# Fitting a minibinder to a hydrophobic patch with a charged rim

Leucine and tyrosine side chains lie beside lysines and acidic residues at this site, so a binder has to cover a greasy surface while accommodating the charges around it. The target is UPF0178 protein Gferi_02195 from Clostridiaceae, or possibly one domain of it.

Target sequence: MIIYVDGDACPVKGEIVEVSKKYDLQVIMVLSICHLTKSDGFSEYVVVDHRDQSVDMEIINRVKKGDVVITDDYGLASIVLMKEALCMSSRGMQYTAENIDLLLYKRHMNQKIMRAGGKVKGPAKRSNSEDRQFLINYEKMLKQSLYNSLL

The starting binder is a helical protein of 92 residues: SSKEIIKGLKKFIKKLKKLLKQLKKGEVGKNDIMAEVFKAARRFKNHPRLMAILRKFLREFNKAKSKKNMVKLLEKLIPRLEAALADIEAAQ

Structure prediction before any mutation:
Amino acid sequence: MIIYVDGDACPVKGEIVEVSKKYDLQVIMVLSICHLTKSDGFSEYVVVDHRDQSVDMEIINRVKKGDVVITDDYGLASIVLMKEALCMSSRGMQYTAENIDLLLYKRHMNQKIMRAGGKVKGPAKRSNSEDRQFLINYEKMLKQSLYNSLL
Amino acid sequence: SSKEIIKGLKKFIKKLKKLLKQLKKGEVGKNDIMAEVFKAARRFKNHPRLMAILRKFLREFNKAKSKKNMVKLLEKLIPRLEAALADIEAAQ
């Protein structure tokens, strides 16, 4: 099990490292050159030049069955699920076969509205309670997956 | 190697004894113990007897709701691992 992080503007890098270190799980932060940040001393950093390939494609090429991806991109999440890997948003929502199609539909409809000159309600402002909720949900998902892999 | 399994098993038993004391004091929780057992399971993945012991523990421990039940399950696990260690050392 390897943890891949869509590292561009990920607000929960600290929480991912805290939980992943506790379980001694490898973390790979995948980010573009323009978002390169200081190393946390635990994660491996894969830096992509967007002239060559996207963060999404780097993750897709690496991710395998049973791995985990943290991303807010519904398109990436849908491909990750098709590879039988786990996927969670930075707000602690686990993407599933049951919810991914509706999320993609909502994004498609919002894009059509905006192209037509309409307004779409943006996501709620992020709060400190969401970081804590991510940490709890992330550990719960990891624990369940690790348990199932032993049975 | 047998030497690496013995070294890892001794270290794991020592850590479980520390976690048991901390659990009794309320200093660690269920997830802290689960994390250590998952790490041990990855280390011993190719050892059928040790894996059987860890799987049985995890089935019971995953259902535990109280500190009292978690303590009982750890107190059962440690002697089983010590017995396995003694047998592995004797076969060396």
């Amino acid at each position: 099990m390897i943890i891949y992080v869509d590292g561009d503007a990920c607000p929960v890098k600290g929480e991912i490292v805290e939980v992943s270190k506790k379980y001694d799980l490898q973390v790979i932060m995948v980010l573009s050159i323009c978002h390169l940040t200081k190393s946390d001393g635990f994660s491996e950093y894969v830096v992509v030049d967007h002239r060559d390939q996207s963060v999404d494609m780097e993750i897709i090429n690496r991710v395998k069955k049973g791995d985990v991806v943290i991303t807010d991109d519904y398109g990436l999440a849908s491909i990750v699920l098709m590879k039988e890997a786990l996927c969670m948003s930075s707000r602690g929502m686990q993407y599933t076969a049951e919810n991914i199609d509706l999320l993609l539909y909502k994004r498609h409809m919002n894009q059509k509205i905006m192209r037509a000159g309409g307004k779409v309600k943006g996501p709620a402002k992020r709060s400190n309670s969401e970081d804590r909720q991510f940490l709890i949900n992330y550990e719960k998902m990891l624990k369940q997956s690790l348990y199932n892999s032993l049975l | 190697s047998s030497k690496e399994i013995i070294k890892g098993l001794k270290k794991f038993i020592k850590k479980l004894k520390k976690l048991l004391k901390q659990l009794k004091k309320g200093e660690v929780g269920k997830n802290d113990i689960m994390a250590e057992v998952f790490k041990a399971a990855r280390r011993f993945k190719n050892h059928p007897r040790l894996m059987a012991i860890l799987r049985k523990f995890l089935r019971e421990f995953n259902k535990a709701k109280s500190k009292k039940n978690m303590v009982k399950l750890l107190e059962k696990l440690i002697p089983r691992l010590e017995a396995a260690l003694a047998d592995i050392e004797a076969a060396q």

All structures and outcomes here are computed rather than measured, with each effect coming from a comparison of scores for predicted interfaces. Each design is built on, and compared with, the best so far, called the template. Substitutions are always in the binder.

## F38I and R59V

What happens when interface residues on helices 2 and 3 become smaller and branched?

Prediction: The design ranks higher and becomes the template. Phe38 spans target Tyr23, Lys143, Leu146, Tyr147 and Leu150, whereas Ile38 keeps only the leucines, which may suit its aliphatic shape. Arg59 rests on target Leu151, which Val59 only grazes. Binder Arg42 trades its backbone hydrogen bonds for contact with target Leu146. Either substitution could supply the gain.

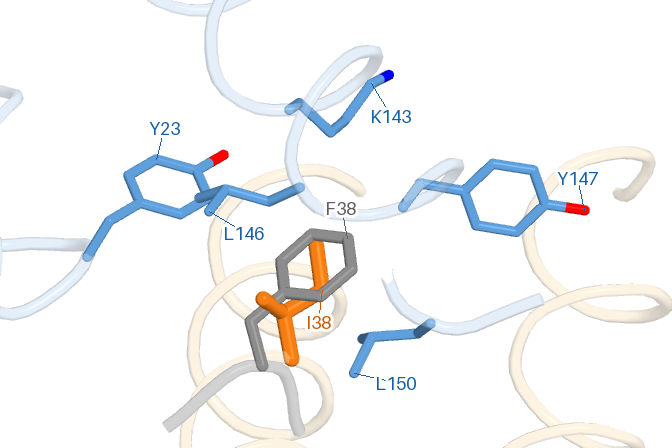
F38I with the old side chain gray, the new one orange, and target Tyr23, Lys143, Leu146, Tyr147 and Leu150 blue. Here and below, any dashes link polar atoms that lie close in one sampled model; the text counts only contacts that most of the models share.

## K39S, R55Q and V59R

How does the binder fare with two basic residues neutralized and Arg59 restored?

Prediction: It scores below the template. Lys39 hydrogen-bonds to the backbone of target Lys22 and lies along Tyr23 and Asp24, a reach that serine seems too short to match. Gln55 keeps the bond to target Leu150's backbone, and Arg59 regains target Leu151.

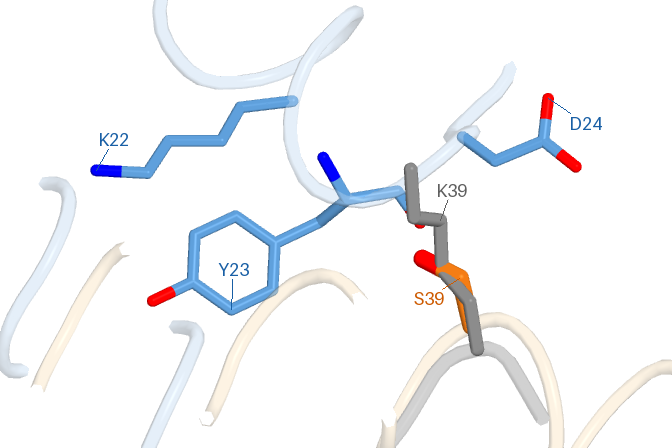
K39S beside target Lys22, Tyr23 and Asp24.

## I38F and K39R

What if phenylalanine returns, with arginine next to it?

Prediction: The pair is inferior by the score. Phe38 recovers its broad contacts, and Arg39 forms a salt bridge with target Asp24 but loses the backbone bond to target Lys22. Wider contact need not mean a better fit.

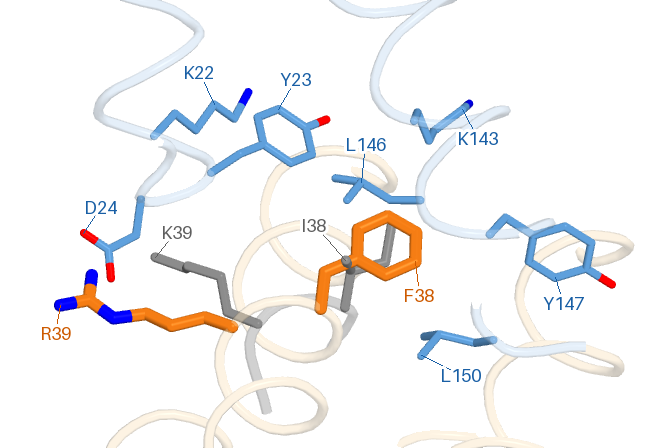
I38F and K39R among target residues including Lys22, Tyr23, Asp24 and Leu146.

## D32W and I38F

What do two aromatic substitutions on helix 2 do?

Prediction: This design ranks far lower. Trp32 leans on target Lys22 but cannot replace aspartate's salt bridge to it. Phe38 again reaches target Tyr23 and Tyr147, while binder Leu58 loses contact with the latter. The missing charge pair is a plausible cause.

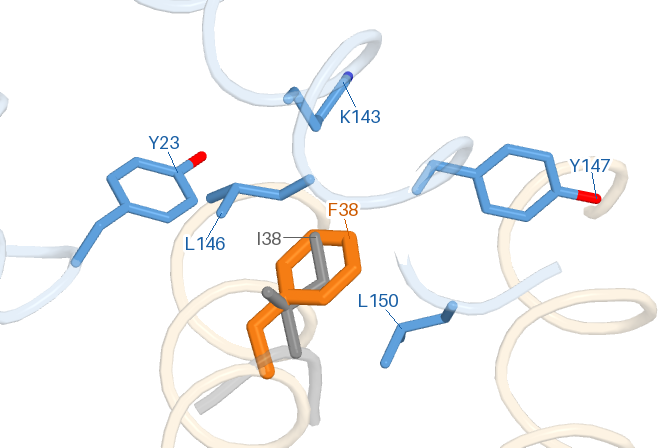
I38F with target Tyr23, Lys143, Leu146, Tyr147 and Leu150.

## N31R and D32R

How do adjacent arginines early in helix 2 fare?

Prediction: They are predicted to bind far worse, and no reliable pose emerges. In the template, Asn31 touches target Glu139 and hydrogen-bonds to Lys143, while binder Asp32 pairs with target Lys22. Arginines would probably repel both lysines.

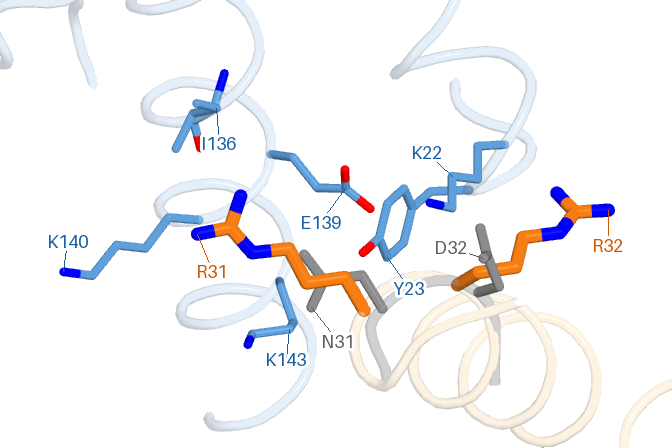
N31R and D32R laid onto the template's pose, near target Lys22, Glu139 and Lys143.

## M34I, K39E and L58F

What comes of reversing a charge and reshaping two hydrophobic residues?

Prediction: The design scores far below the template and cannot be placed with confidence. Met34 and Leu58 ordinarily meet target Lys143 and Tyr147, respectively. Glu39 would bring negative charge near target Asp24, though its share of the loss is unknown.

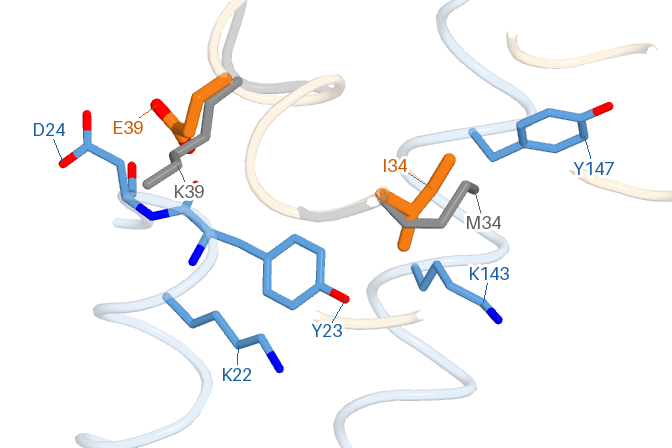
K39E and M34I overlaid on the template's pose, with target Lys22, Asp24 and Lys143.

## D32N

What if Asp32 becomes its neutral amide?

Prediction: This substitution alone ranks far lower. The salt bridge to target Lys22 fades to a glancing contact. Since asparagine is nearly the same size as aspartate, the negative charge appears to be what counts.

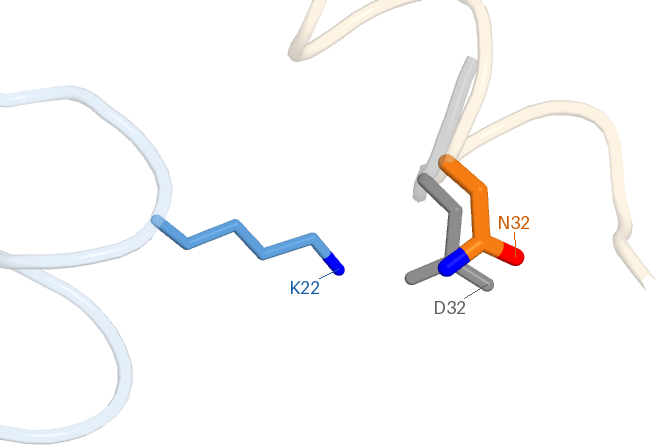
D32N beside target Lys22.

## N62R

How does a long, basic side chain at position 62 on helix 3 compare?

Prediction: It is far inferior by the score. Asn62 sits against target Tyr147, but the new binder adopts another pose, with Arg62 bonding to target Glu84 and the backbone of Met82. Arginine may fit poorly in the original arrangement.

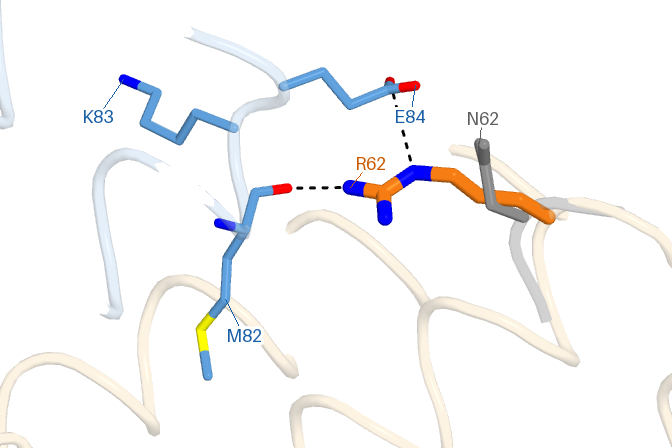
N62R near target Met82, Lys83 and Glu84, with the old binder laid onto the new pose.

## K65E

What does a charge reversal in a binder loop do?

Prediction: The design scores above the template and replaces it. Neither Lys65 nor Glu65 touches the target consistently, so contacts do not explain the gain.

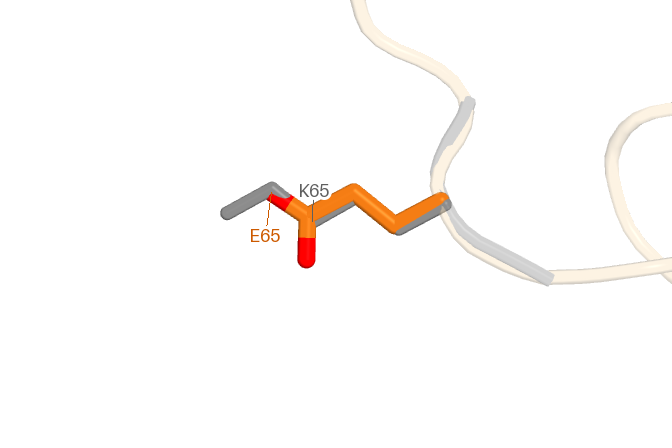
K65E, with no target residue close enough to draw.

## A90N

What if an alanine on helix 4 turns polar?

Prediction: The ranking is essentially unchanged, and the template keeps Ala90. Neither side chain has a lasting contact with the target.

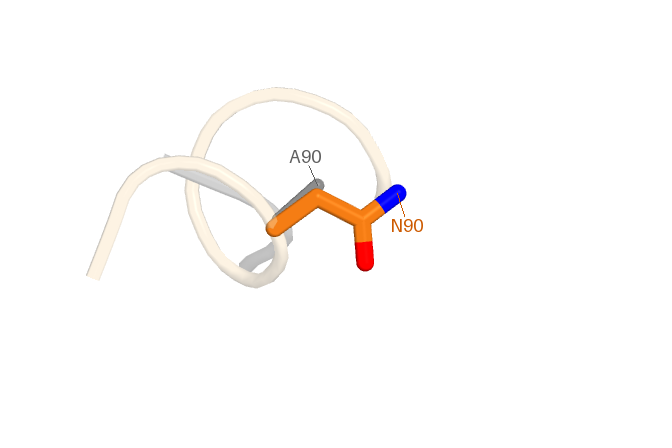
A90N, with no target residue within drawing range.

## I38W, R42W and R55F

How does the interface respond to three large aromatic residues?

Prediction: The design is predicted to bind far worse, with no dependable pose. Ile38 and Arg42 both meet target Leu146 in the template, where tryptophans may be too bulky. Phenylalanine's side chain also cannot reproduce Arg55's hydrogen bond to the backbone of target Leu150.

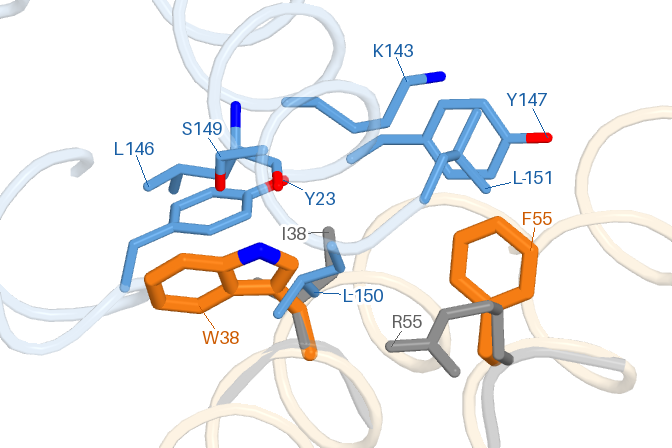
I38W and R55F placed on the template's pose, near target Tyr23, Leu146, Leu150 and Leu151.

## A35I, I38S and V59I

What if positions 35 and 59 grow while 38 becomes small and polar?

Prediction: The combination ranks far lower, and its placement is uncertain. Isoleucine may crowd target Lys22 and Tyr23 where Ala35 nestles, and Ser38 would offer the target leucines little hydrophobic surface. Val59 has only marginal contacts to lose.

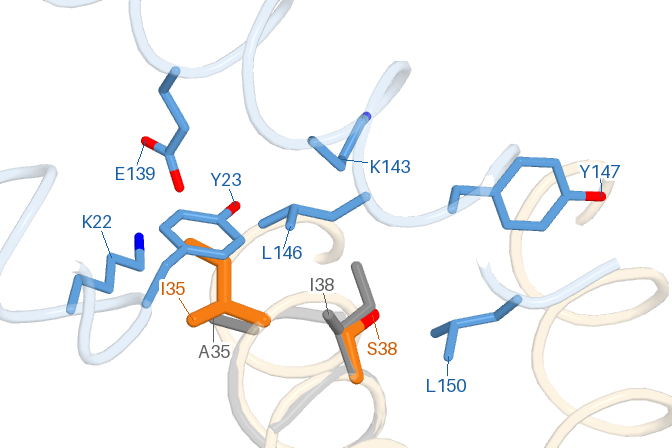
I38S and A35I laid onto the template's pose, with target Lys22, Tyr23, Leu146 and Leu150.

## K39Y, A41Y and R42V

What follows from two tyrosines and a valine on helix 2?

Prediction: By the score, the design is far inferior, and no trustworthy pose is found. It removes Lys39's hydrogen-bonding amine and shortens the side chain that reaches target Leu146. Tyrosine may also overfill Ala41's place against target Leu150.

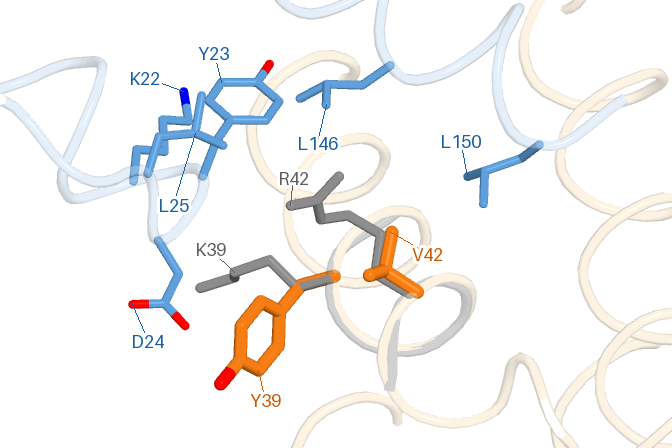
R42V and K39Y overlaid on the template's pose, near target Lys22, Asp24 and Leu146.

## R55Q

What does glutamine at position 55 do by itself?

Prediction: It scores far below the template. Arg55 bonds to the backbone of target Leu150 and lies against Leu151, whereas Gln55 meets target Ile60 in a different pose. Arginine's length or charge may help secure the target's C-terminal end.

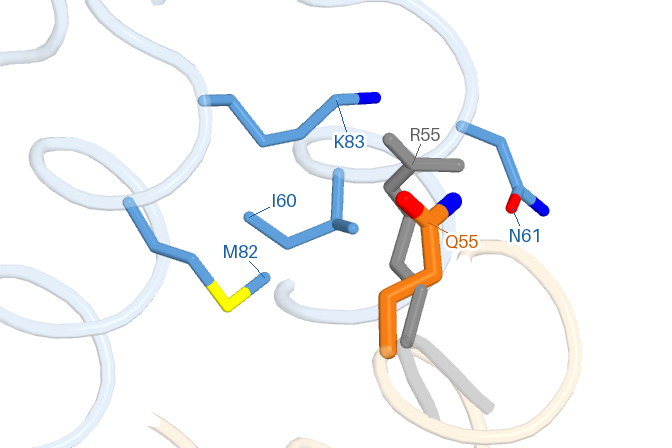
R55Q near target Ile60, Asn61, Met82 and Lys83, with the old binder laid onto the new pose.

## I33V, A41G and L77N

What if two helix 2 residues shrink and a helix 4 leucine turns polar?

Prediction: The design is superior by the score, and all three substitutions carry forward. Gly41 only brushes target Leu150, which Ala41 presses against, but binder Leu58 now reaches that leucine and Ile38 gains target Tyr23. Losing the methyl group may let the surfaces settle closer. Positions 33 and 77 make no steady target contact, yet could contribute indirectly.

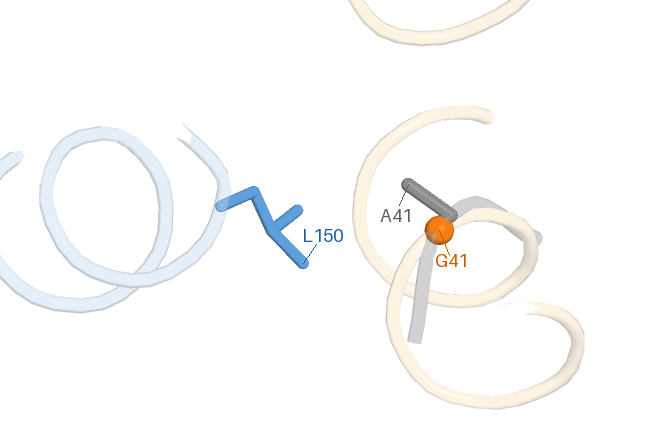
A41G beside target Leu150.

## R55Q and N69E

How does Gln55 fare on this template, together with an acidic residue on helix 4?

Prediction: The pair ranks lower. Gln55 preserves the backbone bond to target Leu150, and position 69 has no steady target contact before or after. The contacts leave the loss unexplained, though every design with Gln55 scores below its template.

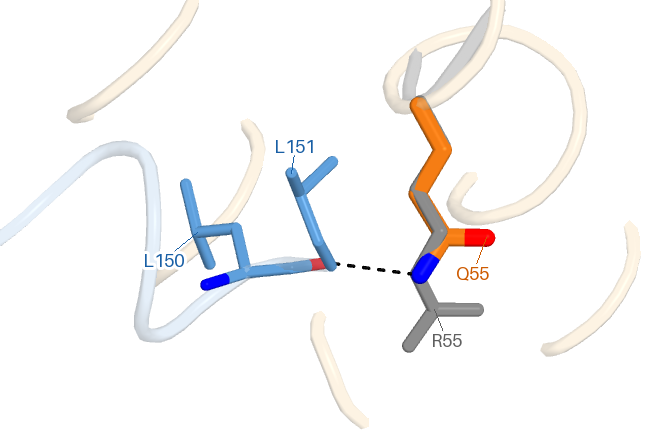
R55Q with target Leu150 and Leu151.

## A35W and N62L

What happens when two small interface residues become more hydrophobic?

Prediction: The design is predicted to bind far worse, and its pose is unresolved. Tryptophan probably exceeds the room Ala35 has beside target Lys22 and Tyr23. Leu62 also removes an amide next to target Tyr147, so the two effects cannot be separated.

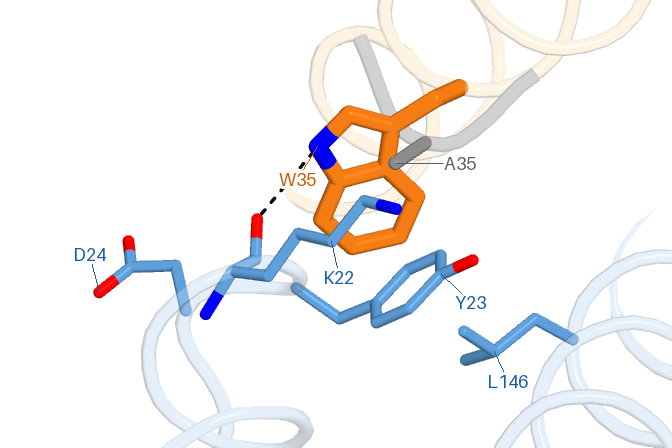
A35W laid onto the template's pose, near target Lys22, Tyr23, Asp24 and Leu146.

## What does this target want from a binder?

The best design overall carries I33V, F38I, A41G, R59V, K65E and L77N. It ranks far higher than the start, and its interface is predicted with confidence.

Final sequence: SSKEIIKGLKKFIKKLKKLLKQLKKGEVGKNDVMAEVIKAGRRFKNHPRLMAILRKFLVEFNKAESKKNMVKLLEKNIPRLEAALADIEAAQ

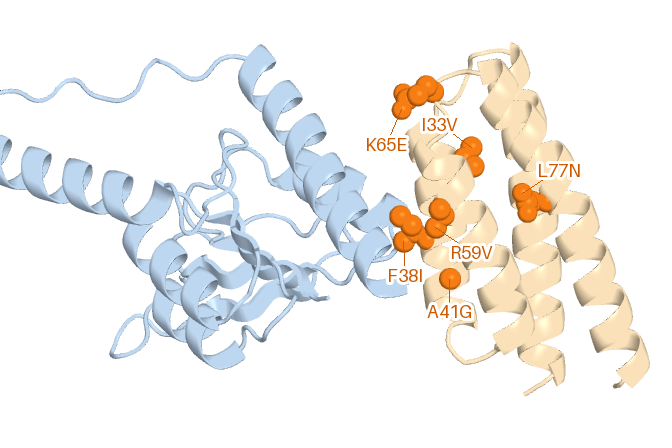
The final complex, with the target pale blue, the binder pale orange and the side chains that differ from the start as orange spheres.

The predictions favor a modestly sized hydrophobic center with polar anchors around it. On binder helix 2, that means a small Ala35 against target Lys22 and Tyr23, an aliphatic Ile38 over target Leu146 and Leu150, and Met34 along target Lys143. From helix 3, Leu58 and a compact Asn62 cover target Tyr147.

Among the anchors, single substitutions support a negative Asp32 facing target Lys22 and a long, basic Arg55 at the backbone of target Leu150. Asn31 and Lys39 hydrogen-bond to target Lys143 and the Lys22 backbone, respectively, although the evidence for them, as for the hydrophobic positions, comes from combined substitutions.

The predictions disfavor neutralizing binder position 32, shortening 55 to glutamine or placing arginine at 62. Every design that puts an aromatic ring into the interface also ranks lower, which suggests that a close fit serves this patch better than added bulk.